Q: The target is a Rieske domain-containing protein from Pseudomonadota.

Target sequence: MYPKNAWYVACTPDELQDKPLGRQICGEHMVFYRAHEGRVAAVENFCPHRGAPLSLGYVENGNLVCGYHGLVMGCDGKTVEMPGQRVRGFPCNKTFAAVERYGFIWVWPATRPWPTRR

Starting minibinder: MRAFGFQIPDDASDDEIRAHVLAALDLARAMTPDPAAPVLLLFMAEERELRRRVRRLFEEEAARRGIRARLASGDPDDPDDPEGGILFRVTFRP

Here is the predicted structure of the unmutated complex.
Amino acid sequence: MYPKNAWYVACTPDELQDKPLGRQICGEHMVFYRAHEGRVAAVENFCPHRGAPLSLGYVENGNLVCGYHGLVMGCDGKTVEMPGQRVRGFPCNKTFAAVERYGFIWVWPATRPWPTRR
Amino acid sequence: MRAFGFQIPDDASDDEIRAHVLAALDLARAMTPDPAAPVLLLFMAEERELRRRVRRLFEEEAARRGIRARLASGDPDDPDDPEGGILFRVTFRP
């Protein structure tokens, strides 16, 4: 069983270009994409509207867009827009720390890397 | 190639760093069924002096166990290292 308090390789930078990429790591279903300024973002791979995989969607203006009904999600896991509906009441998707280092994209499946103890 | 990363607290003692190093080596051995296959082990540490301590302690523990290890990237003595970590390539077959 893999500990969640570790960095895991999700993909290479070449695999993560214009389109979202779905992965399952440590039992967590994740979608990776390049948000504003090309920064790597990782959120739960589940559209809060109808449960479609967000990895089947696309990226627009640094936000992740669900391919089913167009729900727009920010990198903080919050719904930014839902065509034809109010955005209040949509649950916040789980987010994962992700970094691009040493030729890989790494993800931390637990809530956060441990900070300094100070 | 398998790869695993670990976060080293900024205020870690040498004993705490060794504990992380041992946990990393144990995970790598357990998750690498072919002992000749290399594993990448990343230790994320923002401070250069902390990365120097991690390197020293990792190399000591690997040597004690007869584990082949080399620095793959993140040399703390390289002034051009921008990435805040240290990456080792490890094989368990002597």

A: All structures and shifts in binding here are computed predictions, unconfirmed by measurement.

Q: Does L71R/E83Q do anything to binding?

A: Yes, it strengthens predicted binding and becomes the reference. Like the glutamate before it, binder loop residue Gln83 lies against target Arg101 and Tyr102 and hydrogen-bonds to both. Strand position 71 makes no lasting target contact either way, while binder Asp81 gains a hydrogen bond to Tyr102. Neither change can be credited alone.

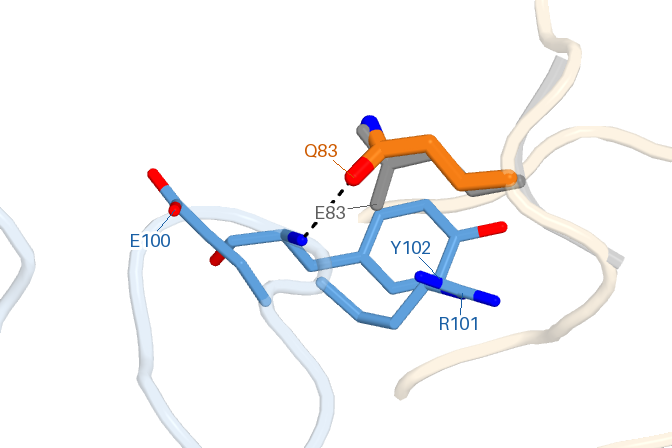
E83Q is shown with the old side chain gray, the new one orange, and target Glu100, Arg101 and Tyr102 blue. The close-ups each come from a single predicted structure, whose polar contacts are dashed; only those that persist from model to model count as bonds in the text.

Q: After L42V, does the binder attach better?

A: No, it is predicted to attach far less well. Leu42, on the binder's second strand, nestles against target Tyr102 and Trp106. The variant has no reliable placement; perhaps the shorter valine cannot reach both rings.

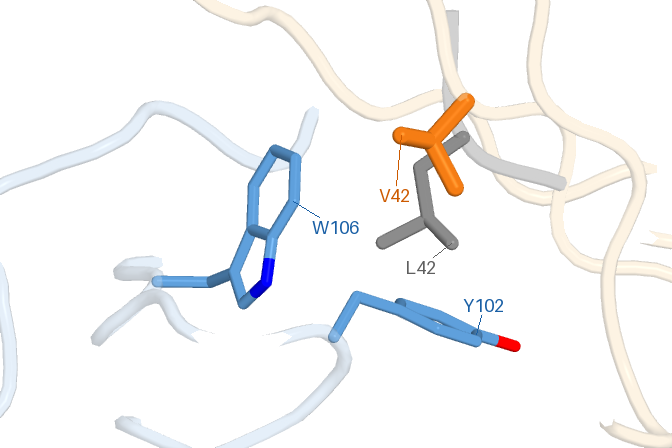
L42V is shown with target Tyr102 and Trp106.

Q: Should F6W/G85I be avoided?

A: Yes, predicted binding drops sharply. In the reference's strands, Phe6 grazes target Ala6 and Trp7, and the Gly85 backbone hydrogen-bonds to target Tyr102. No dependable complex emerges afterwards; either larger side chain might crowd its surroundings.

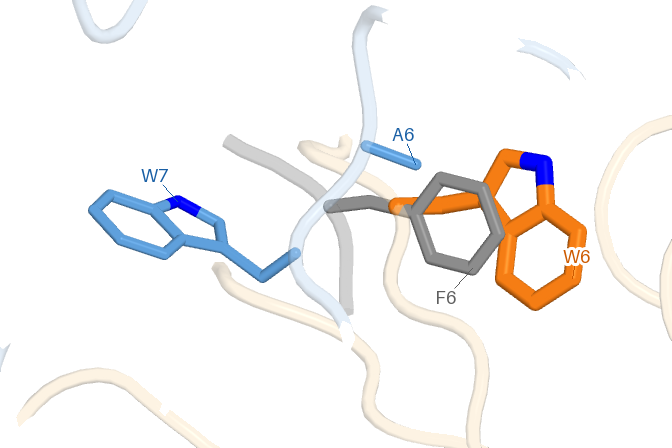
F6W is shown with target Ala6 and Trp7.

Q: Does L42F affect binding?

A: Yes, it greatly weakens predicted binding and leaves the binder's placement uncertain. Phenylalanine is hydrophobic too, but bulkier than leucine. Together with valine's result, this suggests that the space by target Tyr102 and Trp106 selects for shape.

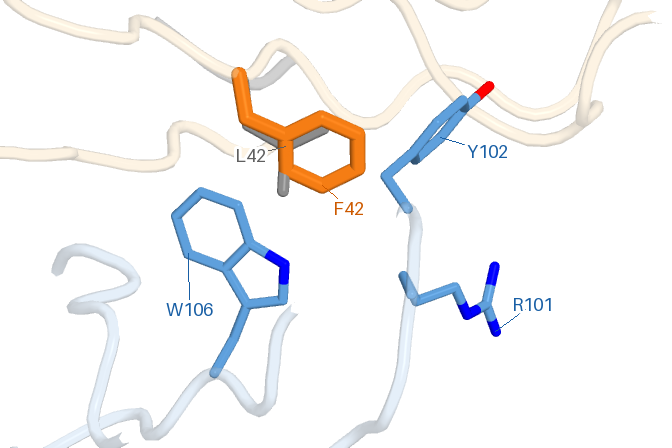
L42F is shown with target Arg101, Tyr102 and Trp106.

Q: Does F4W/Q83F improve attachment?

A: No, modelled attachment is much poorer, with no convincing bound arrangement. The reference's first-strand Phe4 rests against target Tyr2 and Tyr8, where tryptophan may be too large. Phenylalanine at binder position 83 also lacks glutamine's hydrogen-bonding side chain, so either change could be responsible.

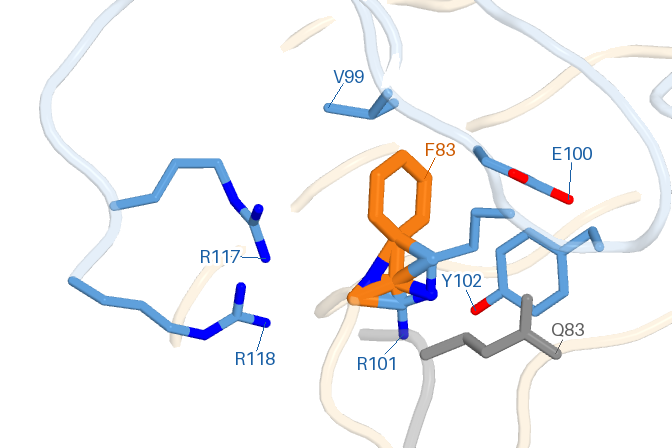
Q83F is shown with target Val99, Glu100, Arg101, Tyr102, Arg117 and Arg118.

Q: Is R2K/D81N one to avoid?

A: Yes, computed binding falls. Both changes sit in binder loops: Lys2 loses arginine's hydrogen bond to target Tyr2, and Asn81 only brushes target Tyr102, to which aspartate hydrogen-bonds. A carboxylate may be the better acceptor there, though the two effects cannot be separated.

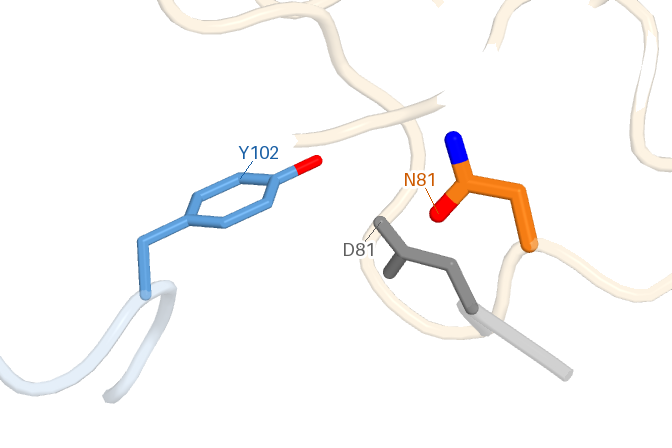
D81N is shown with target Tyr102.

Q: Does M31E/Q83D make any difference?

A: Yes, it weakens predicted binding. On the binder's helix, Glu31 keeps methionine's contact with target Tyr2 and adds a hydrogen bond. But Asp83 loses glutamine's bond to the target Tyr102 backbone, plausibly because it is shorter. Binder Phe4, Leu27 and Leu87 also lose hydrophobic contacts.

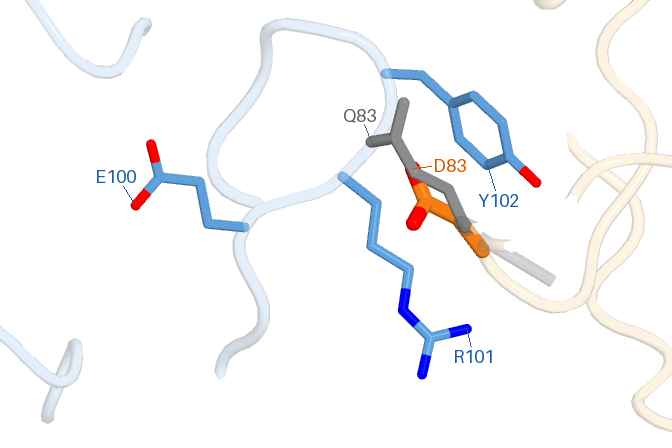
Q83D is shown with target Glu100, Arg101 and Tyr102.

Q: With M31W/D81V, does the binder hold on better?

A: No, its predicted hold is far weaker, and its position is unresolved. Tryptophan may fit poorly where flexible Met31 meets target Tyr2, and valine's side chain cannot reproduce the hydrogen bond from Asp81 to target Tyr102.

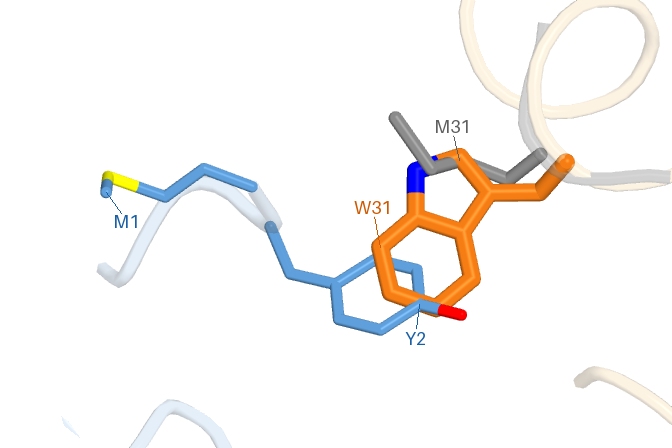
M31W is laid onto the reference's pose, with target Met1 and Tyr2.

Q: Should M44F/D81P be avoided?

A: Yes, expected binding falls steeply, with no trustworthy structure to explain it. In the reference, second-strand Met44 lies against target Trp7 and Arg101. A rigid ring might not fit there, while proline at 81 removes a hydrogen-bonding side chain and could distort the binder's loop.

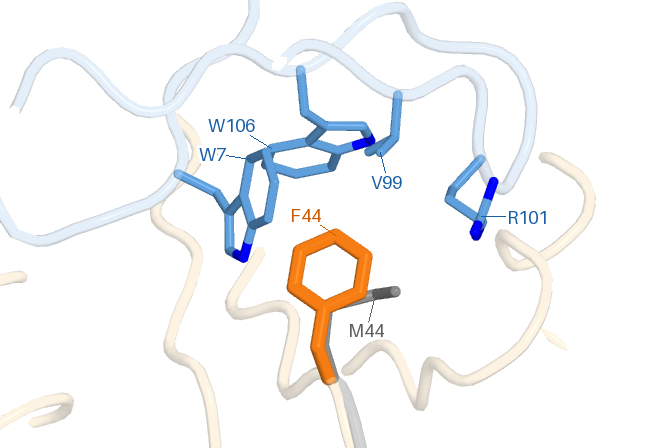
M44F is laid onto the reference's pose, with target Trp7, Val99, Arg101 and Trp106.

Q: Does D11R/L42E alter binding?

A: Yes, predicted binding is much weaker, and no clear docking emerges. Binder loop residue Asp11 lightly touches target Arg117, which could repel an arginine. Glutamate at 42 would put a charge against target Tyr102 and Trp106, probably a poor substitute for leucine.

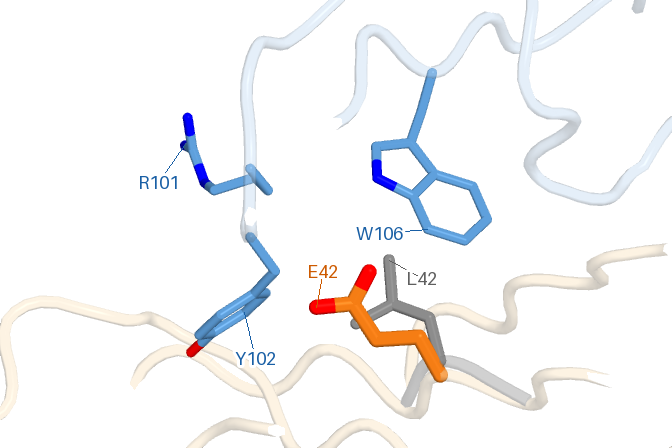
L42E is laid onto the reference's pose, with target Arg101, Tyr102 and Trp106.

Q: Does the binder attach better after Q7P/L27F?

A: Yes, it is predicted to attach better, and this becomes the reference. First-strand Pro7 gives up glutamine's hydrogen bond to target Trp7 but stays against target Trp108 and Trp114. On the helix, Phe27 keeps leucine's contact with target Pro3 and also reaches target Ala6, where binder Phe6 now settles. Better hydrophobic fit may outweigh the losses, which include binder Phe4 leaving target Tyr2 and Met44 leaving target Arg101. Neither change is tested alone.

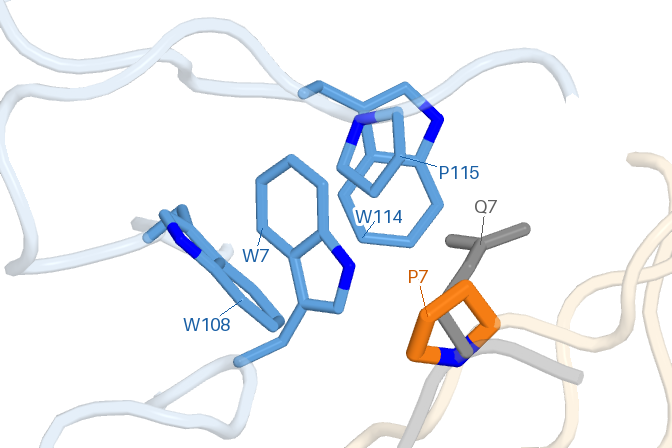
Q7P is shown with target Trp7, Trp108, Trp114 and Pro115.

Q: Is P7H/Q83D best avoided?

A: Yes, modelled binding drops greatly. Binder His7 gains a hydrogen bond to the target Pro115 backbone but loses proline's contact with target Trp108. Asp83 again misses the target Tyr102 backbone, and binder Asp81 loses that residue altogether. Both sites may contribute.

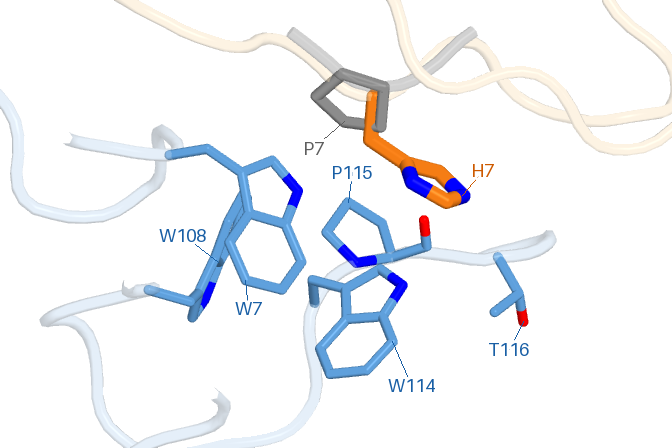
P7H is shown with target Trp7, Trp108, Trp114, Pro115 and Thr116.

Q: Does P82E do anything to binding?

A: Yes, it strengthens predicted binding and joins the reference. Neither residue at this loop position steadily touches the target, but the backbone of binder Gly84 gains a hydrogen bond to target Tyr102. Removing proline's constraint may let the loop settle more closely.

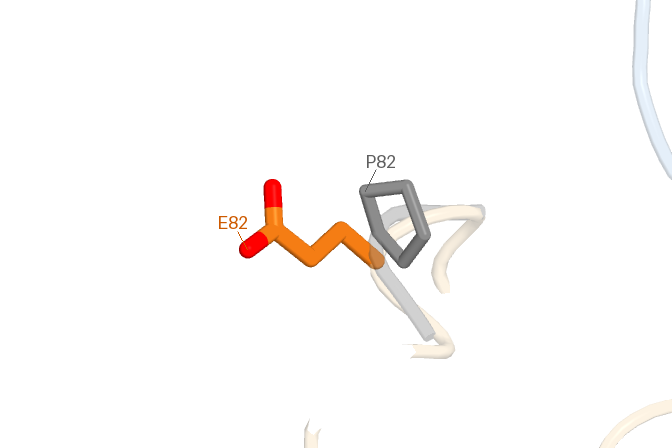
P82E is shown with no target residue near enough to draw.

Q: Is attachment better with F6I/L87V?

A: No, it is predicted to be far poorer. Binder Ile6 loses phenylalanine's contact with target Ala6, and Phe27 leaves that residue too. On the fourth strand, Val87 touches target Tyr102 instead of Trp106. These smaller, beta-branched side chains may fill the interface less well.

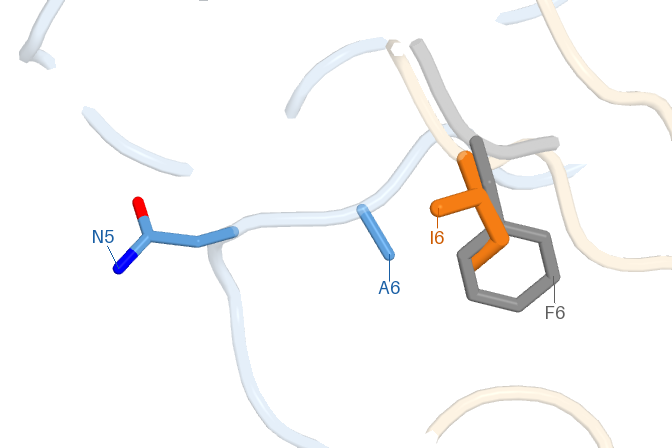
F6I is shown with target Asn5 and Ala6.

Q: Should F6Q/L42A be avoided?

A: Yes, computed binding falls sharply, and the binder cannot be placed reliably. Polar glutamine replaces the ring against target Ala6, while alanine probably leaves a gap where Leu42 meets target Tyr102 and Trp106.

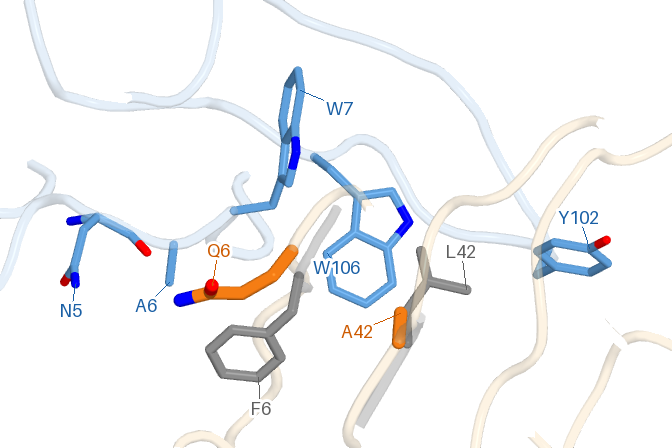
F6Q/L42A is laid onto the reference's pose, with target Asn5, Ala6, Trp7, Tyr102 and Trp106.

Q: Does F27Q/L87Q affect binding?

A: Yes, it greatly weakens predicted binding. In the reference, Phe27 spans target Pro3, Ala6 and Tyr8; Gln27 retains only Pro3. Gln87 merely skims target Phe104 and Trp106, whereas leucine sits against the latter. Polar amides seem ill suited to these hydrophobic surfaces, though their separate costs are unknown.

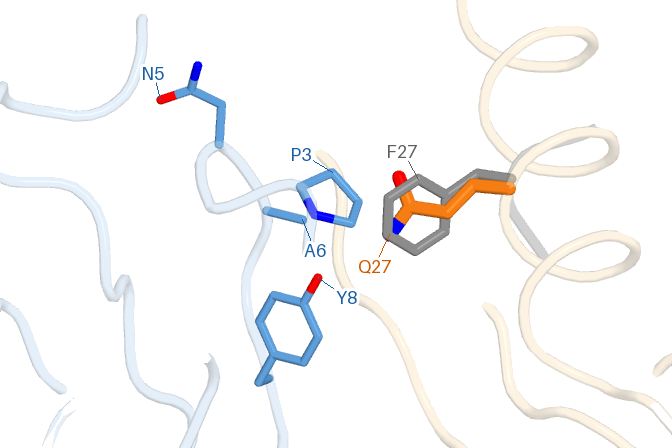
F27Q is shown with target Pro3, Asn5, Ala6 and Tyr8.

Q: Which design is best overall?

A: The one carrying Q7P/L27F/L71R/P82E/E83Q, predicted to bind far better than the start, with a confidently modelled interface.

Its sequence: MRAFGFPIPDDASDDEIRAHVLAALDFARAMTPDPAAPVLLLFMAEERELRRRVRRLFEEEAARRGIRARRASGDPDDPDDEQGGILFRVTFRP

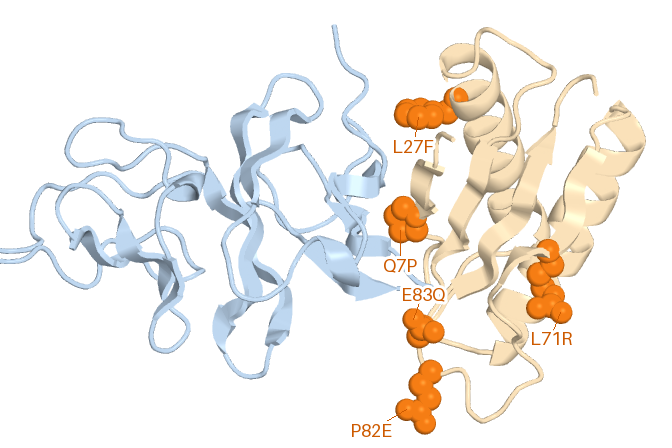
The final complex has the target pale blue, the binder pale orange, and side chains differing from the start as orange spheres.

Q: What does this target want from a binder?

A: The predictions favor hydrophobic cover for its aromatic surface, around a backbone hydrogen bond between binder Gly5 and target Trp7. The clearest preference is leucine at binder position 42, against target Tyr102 and Trp106. Paired changes also support binder Phe6 and Phe27 by target Ala6, Pro7 by target Trp108, and Leu87 by Trp106. Binder Phe4, Met31 and Met44 extend that cover.

Around target Tyr102, they favor a hydrogen-bonding binder segment: Asp81, Gln83 and the Gly84 and Gly85 backbones, with glutamate rather than proline at 82. They argue against resizing Leu42 and, less directly, against making the hydrophobic contacts polar, shortening Gln83, replacing Asp81, or adding bulk at binder positions 4, 31, 44 and 85.